Researcher: The starting design is a 72-residue minibinder against DELTA-stichotoxin-Hmg2a from Heteractis magnifica.

Target: SAALAGTIIEGASLGFQILDKVLGELGKVSRKIAVGVDNESGGSWTALNAYFRSGTTDVILPEFVPNQKALLYSGRKDTGPVATGAVAAFAYYMSNGHTLGVMFSVPFDYNFYSNWWDVKVYSGKRRADQGMYEDMYYGNPYRGDNGWHQKNLGYGLRMKGIMTSAGEAILQIRISR

Starting binder: MKILEKLYKAFEEQGYKDVEILGMRKYTEEDDETGKLREFLATKFKESNGNELPLGLEFKDEDKEEVEELVK

This is the structural model for those sequences.
């Protein structure tokens, strides 16, 4: 059967039910994340890249996200003798000429850390890298607290999103005008 | 090889540079496939640029005494 992660769906269909299915595709891994981003921005997005500070992904970013579609993505910790979380930033080049950056952190060790996430629009075309991750993580991110948060992204765009607090995390985001 | 040396090699292999360890503890989790317990030396560390991340290094019985001393 076809996997959901790495595909696009109708934006109106994005929700925890589908994201739970994306989590299920990753199997039994104690740190993993399903990510959905609903593009209601009025423009289209082209994938740039994902940068993993810790952990990995088994899929690639959906290459093209039309308006009114949502992308589905996922990440997980490494399973070898070096244990990590799922900690990354990924980027989409938007048709308005700017870059949508998304950061998530599902740490290996909750005694020291919590889940965190953020969304930011960067001027121009900018690939995700250590700098983009740091800008969001050490800036003013949202805690994965099972609560909805909203943010003015600039450039005529707004974000509404939620990240769960557990090690098998869901991050659901909508970008709108 | 001592467990700390293994730990610093793990940092290097993951691409972390100029690491300062801020804290250490034991962490145990169940292996998803086998159901057996896996023990980790869990660290809180900082790179020279101030970034902090956790990293765990799995250890075996031969390293247990050293790990116990480190996490005191």
């Amino acid at each position: 059967s076809a996997a959901l992660a790495g595909t696009i769906i109708e934006g109106a269909s994005l929700g925890f039910q589908i994201l739970d299915k994306v989590l299920g595709e990753l199997g039994k891994v104690s740190r993993k994340i399903a990510v959905g981003v609903d593009n209601e921005s009025g423009g289209s997005w082209t994938a740039l890249n994902a940068y993993f500070r810790s952990g990995t992904t088994d899929v690639i970013l959906p290459e093209f996200v039309p308006n009114q579609k949502a992308l589905l993505y996922s990440g997980r910790k490494d399973t070898g003798p070096v244990a990590t979380g799922a900690v990354a930033a990924f980027a989409y080049y938007m048709s308005n000429g700017h870059t949508l950056g998304v950061m998530f952190s599902v740490p290996f060790d909750y005694n020291f850390y919590s889940n965190w996430w953020d969304v930011k629009v960067y001027s121009g075309k900018r690939r995700a890298d250590q700098g983009m991750y740091e800008d969001m993580y050490y800036g003013n991110p949202y805690r994965g607290d099972n609560g909805w948060h909203q943010k003015n992204l600039g450039y005529g765009l707004r974000m509404k999103g939620i990240m769960t607090s557990a090690g098998e995390a869901i991050l659901q985001i909508r970008i709108s005008r | 090889m001592k467990i700390l040396e293994k730990l610093y090699k793990a940092f290097e292999e993951q691409g972390y540079k100029d690491v300062e360890i801020l804290g250490m503890r034991k962490y145990t989790e169940e292996d998803d496939e086998t159901g057996k317990l896996r023990e980790f030396l869990a660290t809180k560390f900082k790179e020279s640029n101030g970034n902090e991340l956790p990293l765990g290094l799995e250890f075996k019985d031969e390293d247990k005494e050293e790990v116990e001393e480190l996490v005191k």

How does it sit?

Modeller: Mostly on its three strands. The first two cover target Phe108, Asp109 and Phe112. The third meets target Tyr113, Glu134 and Tyr138 and forms backbone hydrogen bonds with Pro81 and Ala83, while the binder's first helix touches target Val82. All structures and binding outcomes here are computed predictions, not measurements. Substituted residues are always the binder's, and the partners they touch are the target's.

Researcher: What about Asp32→Glu, Lys44→Glu and Glu47→Asp together? Loop residue Asp32 touches Lys28; on the second strand, Lys44 lies against Phe112 and Tyr113, and Glu47 forms a salt bridge with Arg53.

Modeller: They are predicted to impair binding, and no reliable placement emerges. Reversing the charge beside two aromatic rings or shortening the salt-bridging side chain could be responsible, but the effects cannot be separated.

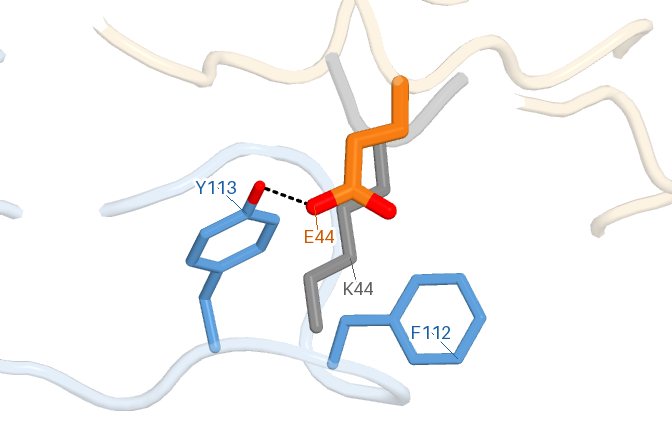
Lys44→Glu beside target Phe112 and Tyr113, with the old side chain gray, the new one orange and target residues blue. Dashes in these pictures mark polar contacts in a single prediction; the text follows the consensus of the predictions, so the two can differ.

Researcher: And Gln14→Lys, Tyr27→Lys and Pro54→Ala? Helical Gln14 touches Val82, first-strand Tyr27 touches Phe108, and third-strand Pro54 touches Tyr113.

Modeller: This design is predicted to improve binding greatly and becomes the baseline. Those contacts persist, while Lys14 adds a salt bridge with Asp78 and Lys27 reaches Asp109, though near positive Arg31. Better charge pairing or a less constrained strand may help; no single substitution can take the credit.

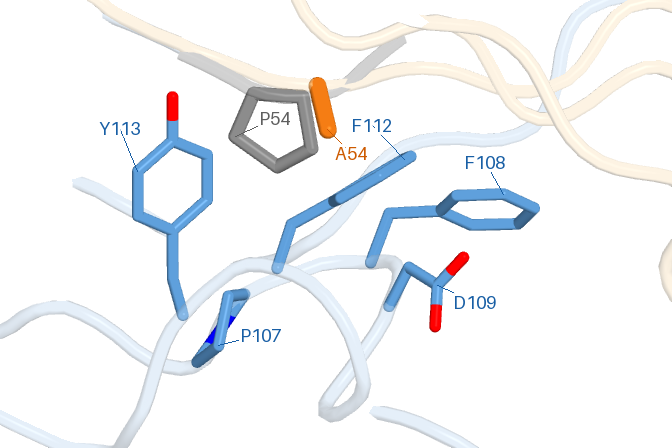
Pro54→Ala with target Phe108, Phe112 and Tyr113.

Researcher: In the helix, Ala10 now touches Val82. What does Ala10→Leu do?

Modeller: It is predicted to impair binding. Leucine still meets Val82, but binder Lys14 loses that contact and binder Phe40 leaves target Phe108. The added bulk probably displaces its neighbours.

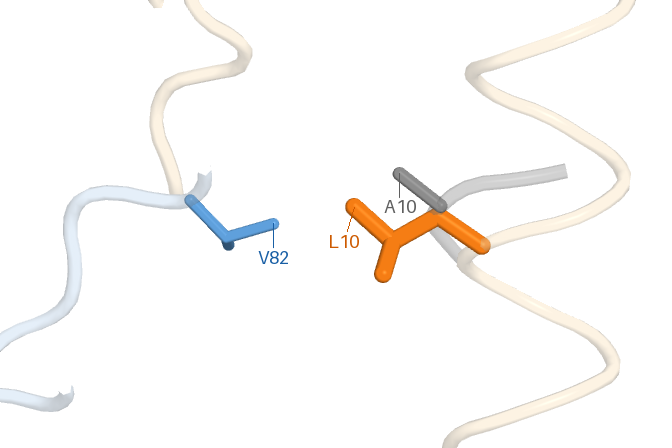
Ala10→Leu beside target Val82.

Researcher: How about Arg25→Tyr? This first-strand arginine pairs with Asp109 and rests against Asn111 and Phe112.

Modeller: Binding is predicted to be severely impaired. Tyrosine hydrogen-bonds to Asp109 and still touches Phe112, but gives up the salt bridge and Asn111. Binder Lys27 now pairs with Asp109 without rescuing the design, suggesting that arginine's charge and reach matter here.

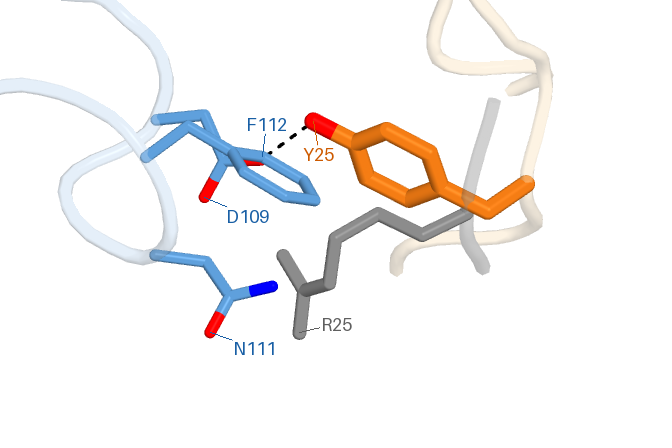
Arg25→Tyr with target Asp109, Asn111 and Phe112.

Researcher: What about Asp32→Glu alone, where the loop touches Lys28?

Modeller: That is predicted to improve binding, and it joins the baseline. Glutamate touches both Lys28 and Val29, plausibly because it carries the same charge on a longer arm. This points to the other substitutions in the earlier combination as the problem, although the baseline has since changed.

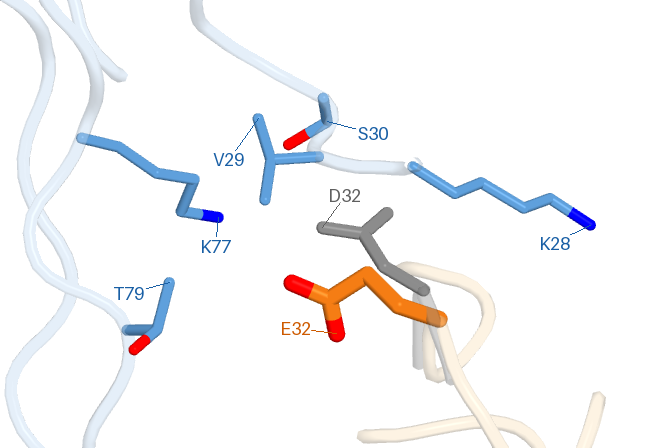
Asp32→Glu near target Lys28 and Val29.

Researcher: Consider Phe40→Met, Asn51→Leu and Glu52→Gln. Second-strand Phe40 touches Ala83 and Phe108. On the third strand, Asn51 hydrogen-bonds to Glu134 and touches Tyr138, while Glu52 hydrogen-bonds to Tyr113.

Modeller: Predicted binding is about unchanged, so the baseline stays. Met40 keeps only Phe108, Leu51 trades its hydrogen bond for contact with Arg53, and Gln52 still bonds to Tyr113. Gains and losses may cancel.

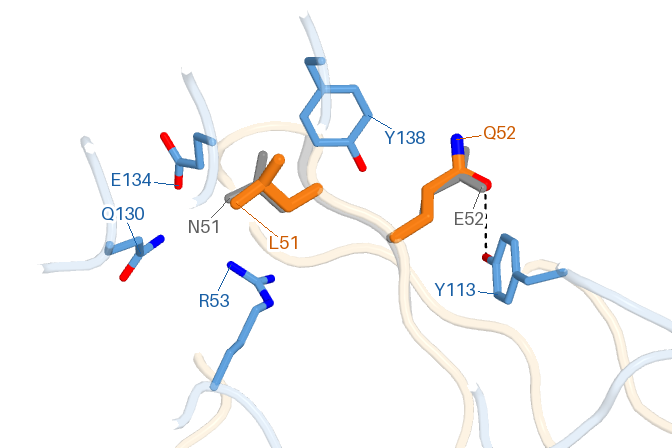
Asn51→Leu and Glu52→Gln with target Arg53, Tyr113, Glu134 and Tyr138.

Researcher: Binder Leu53, in the third strand, lies against target Arg53 and Ser54. What happens with Leu53→Pro?

Modeller: It is predicted to impair binding sharply. Proline only grazes Arg53 and Tyr113, and binder Tyr16 loses its hydrogen bond to the Arg53 backbone. Proline's ring restricts the backbone and probably distorts this stretch of strand.

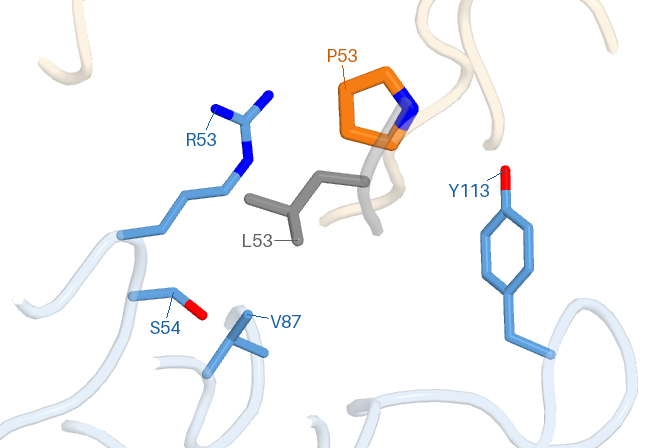
Leu53→Pro with target Arg53, Ser54 and Tyr113.

Researcher: And Asn51→Phe, replacing the side chain that hydrogen-bonds to Glu134?

Modeller: The prediction is greatly impaired binding. Phenylalanine touches Glu134 and Tyr138, and its backbone bonds to Arg53, but the Glu134 hydrogen bond disappears. A large, rigid ring seems ill suited to this partly polar spot.

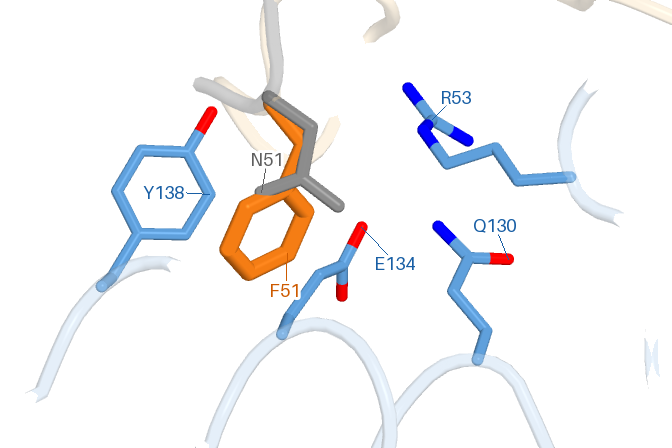
Asn51→Phe with target Arg53, Glu134 and Tyr138.

Researcher: What about Lys14→Asp, Glu29→Phe and Leu55→Thr? Lys14 pairs with Asp78, first-strand Glu29 bonds to Ser30 and pairs with Lys77, and third-strand Leu55 touches Val82.

Modeller: Together they are predicted to impair binding severely, leaving no dependable model of the complex. Removing two salt bridges and a hydrophobic side chain could explain it, but their shares are unknown.

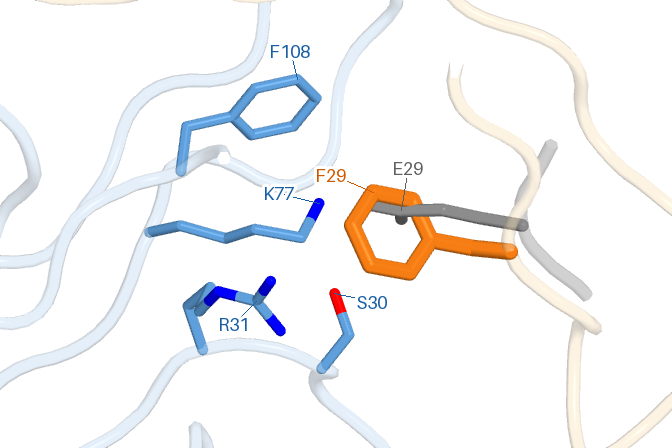
Glu29→Phe near target Ser30, Arg31, Lys77 and Phe108.

Researcher: How does Lys14→Glu fare alone, given lysine's contacts with Asp78 and Val82?

Modeller: It is predicted to impair binding greatly. Glutamate keeps Val82 but puts a negative charge beside Asp78, so repulsion is the likely cause. Binder Leu55 also loses its contact with Val82.

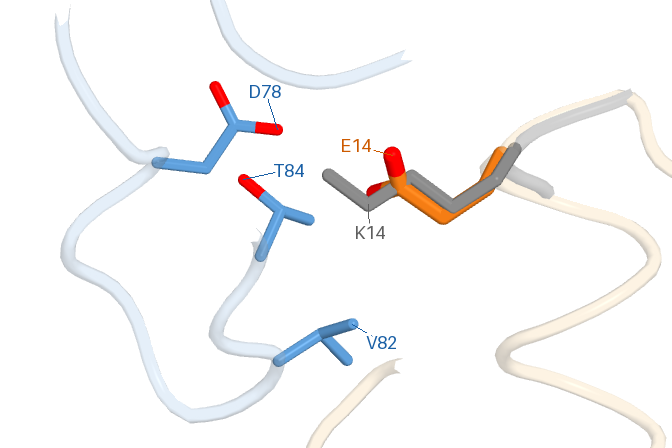
Lys14→Glu beside target Asp78 and Val82.

Researcher: And Glu29→Met, at the position that engages Ser30 and Lys77?

Modeller: Binding is predicted to be impaired. Methionine lies against Arg31, Lys77 and Phe108, with neither the hydrogen bond nor the salt bridge. Nonpolar contact apparently cannot replace an acid at this positive patch.

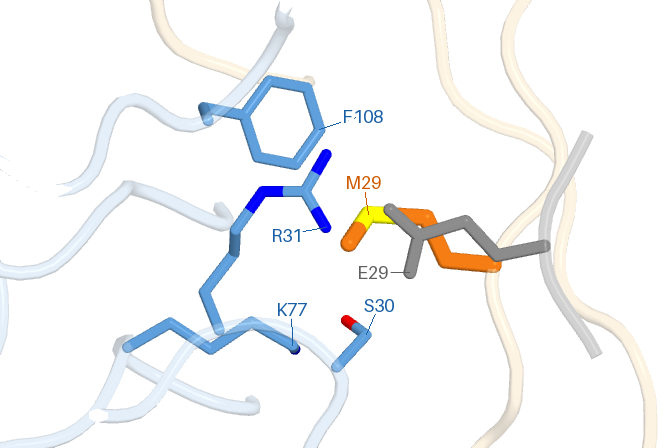
Glu29→Met with target Ser30, Arg31, Lys77 and Phe108.

Researcher: Second-strand Ala42 sits against Phe108 and Asp109. What does Ala42→Met do?

Modeller: It is predicted to impair binding strongly. Methionine touches the same pair, but binder Arg25 and Lys27 lose their close packing against Asp109. The longer side chain probably crowds a snug site.

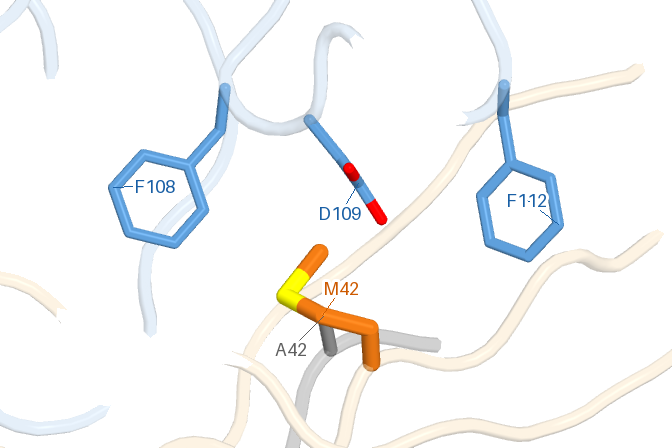
Ala42→Met with target Phe108, Asp109 and Phe112.

Researcher: What about Asn51→Ile, where asparagine meets Glu134 and Tyr138?

Modeller: This is predicted to impair binding. Isoleucine also reaches Arg53, Tyr133 and Tyr137, yet loses the Glu134 hydrogen bond. That loss may outweigh the wider contact, though leucine is tolerated alongside other substitutions, so shape probably matters too.

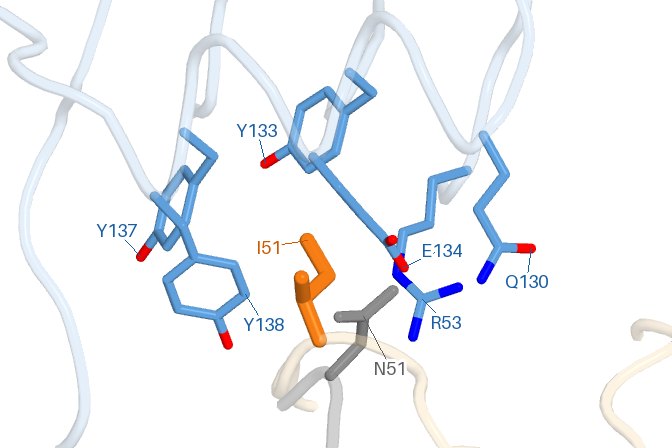
Asn51→Ile among target Arg53, Tyr133, Glu134, Tyr137 and Tyr138.

Researcher: Third-strand Gly56 hydrogen-bonds to Ala83, backbone to backbone. How about Gly56→Ile?

Modeller: A large impairment of binding is predicted, and the binder's position becomes uncertain. Where the backbones approach so closely, there is probably no room for a branched side chain.

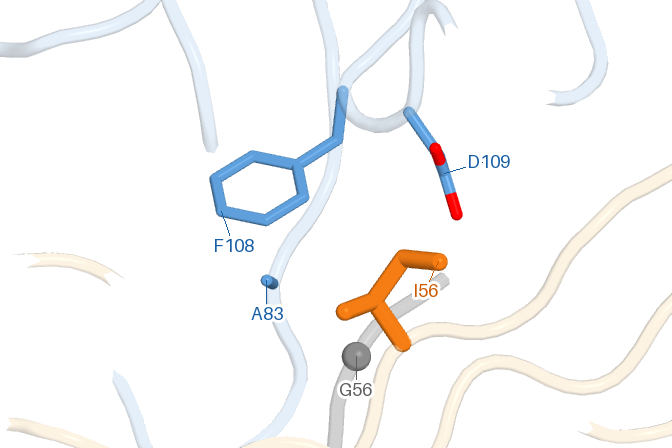
Gly56→Ile near target Ala83, Phe108 and Asp109.

Researcher: Consider Lys27→Ser, Thr43→Met and Glu52→Tyr. Lys27 lies on Phe108 and Asp109, second-strand Thr43 just brushes Phe112, and Glu52 hydrogen-bonds to Tyr113.

Modeller: The combination is predicted to impair binding greatly. Ser27 scarcely reaches Asp109, Met43 remains peripheral, and Tyr52 rests on Tyr113 and Tyr138 without the Tyr113 hydrogen bond. The losses at binder positions 27 and 52 are plausible causes, neither isolated.

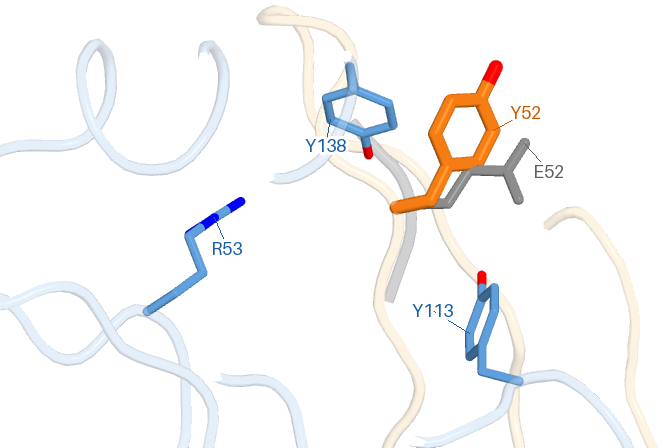
Glu52→Tyr with target Arg53, Tyr113 and Tyr138.

Researcher: What does Ala42→Ser do, where alanine touches Phe108 and Asp109?

Modeller: It is predicted to improve binding slightly and is carried into the baseline. Serine keeps Phe108 and hydrogen-bonds to Asp109. Unlike methionine, it seems small enough to fit while offering the acid a hydroxyl partner.

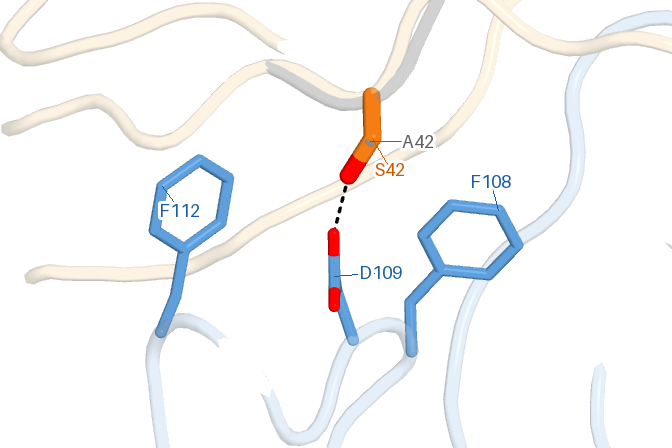
Ala42→Ser with target Phe108, Asp109 and Phe112.

Researcher: And Lys14→Leu, at the helix position contacting Asp78 and Val82?

Modeller: Predicted binding is essentially unchanged, and the baseline keeps lysine. Leucine only skims both partners, so the salt bridge appears dispensable, although new hydrogen bonds from binder Glu32 to target Ser30 may compensate.

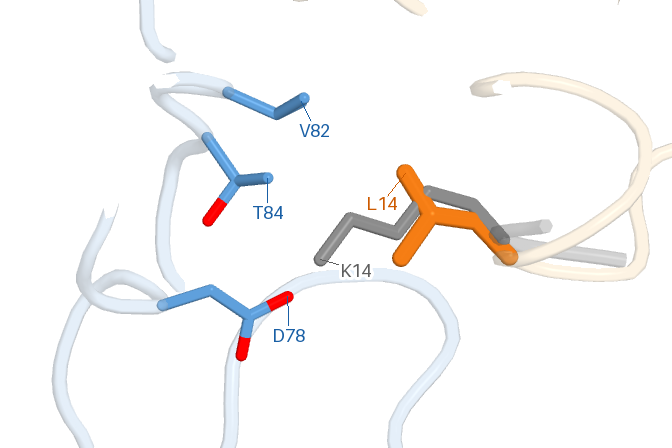
Lys14→Leu beside target Asp78 and Val82.

Researcher: How about Met24→Trp, Thr43→Leu and Lys44→Ile? First-strand Met24 and second-strand Thr43 make only glancing contact with Phe112, while Lys44 lies against Phe112 and Tyr113.

Modeller: This design is predicted to impair binding severely, and it has no trustworthy placement on the target. There are thus no new contacts to explain the result. Both designs that replace Lys44 lose a reliable placement, hinting that lysine suits those aromatic rings, but each carries other substitutions too.

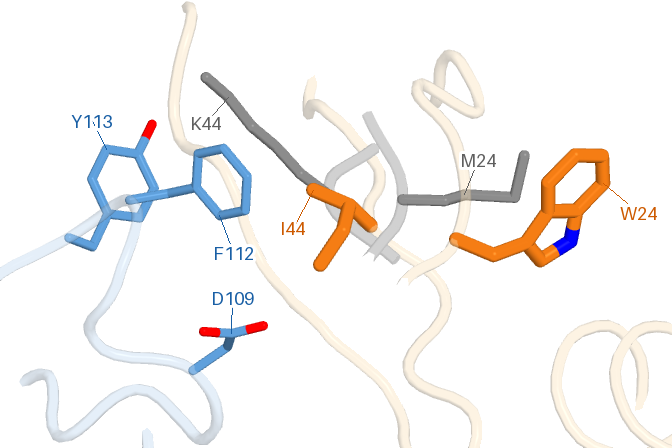
Lys44→Ile and Met24→Trp with target Asp109, Phe112 and Tyr113.

Researcher: With binder Ser42 in place, what about Lys14→Glu, again replacing the partner of Asp78 and Val82?

Modeller: Here too it is predicted to impair binding. Glutamate touches Val82 but sits near Asp78, and binder Ala10 loses Val82. Since leucine is tolerated, repulsion seems a better explanation than the missing salt bridge.

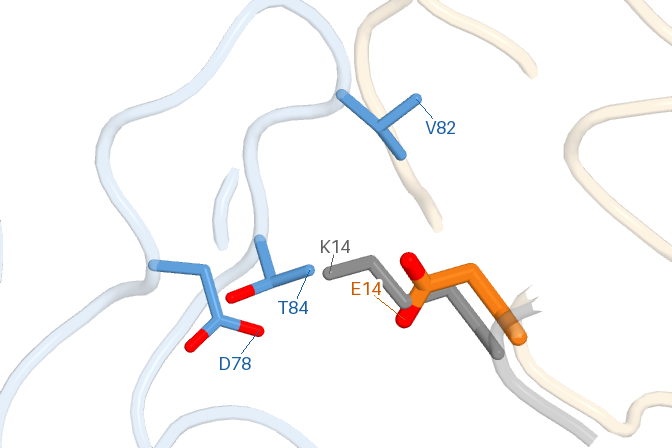
Lys14→Glu with target Asp78, Val82 and Thr84.

Researcher: Which design comes out best overall?

Modeller: The one carrying Gln14→Lys, Tyr27→Lys, Asp32→Glu, Ala42→Ser and Pro54→Ala. Together these are predicted to improve binding greatly over the start, and the interface is modelled with confidence.

Final binder: MKILEKLYKAFEEKGYKDVEILGMRKKTEEDEETGKLREFLSTKFKESNGNELALGLEFKDEDKEEVEELVK

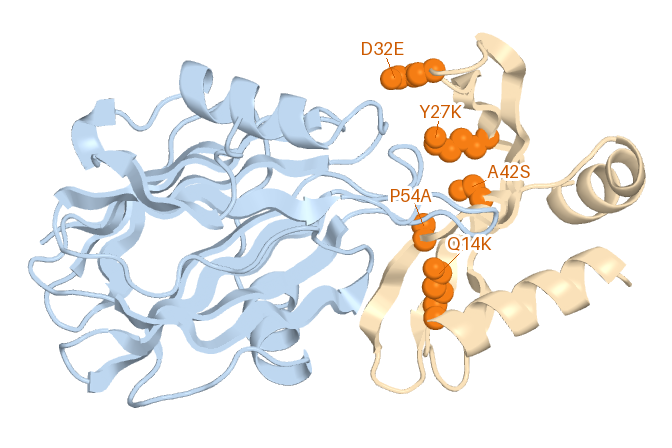
The whole final complex, with the target pale blue, the binder pale orange and the side chains that differ from the start as orange spheres.

Researcher: So what does this target want from a binder?

Modeller: The predictions favor strands that lie close against it, with matching charges around them. At target Phe108 and Asp109, that means arginine at binder position 25 and a small residue at 42, with serine slightly ahead of alanine. Toward target Lys77 and Lys28, they favor glutamate at binder positions 29 and 32. Near target Asp78, binder position 14 accepts lysine or leucine.

Along the binder's third strand, they favor asparagine at 51 to hydrogen-bond with target Glu134, leucine at 53, and glycine at 56, where the backbones meet. Binder Lys27, Lys44, Ala54 and a hydrogen-bonding side chain at 52 also belong to the favored interface, though their evidence comes only from combined substitutions.

The predictions argue against an acid at binder position 14, proline at 53, added bulk at 10, 42 or 56, and an aromatic ring at 25 or 51. Wider nonpolar contact, as with methionine at 29 or isoleucine at 51, does not appear to repay the polar pairing it replaces.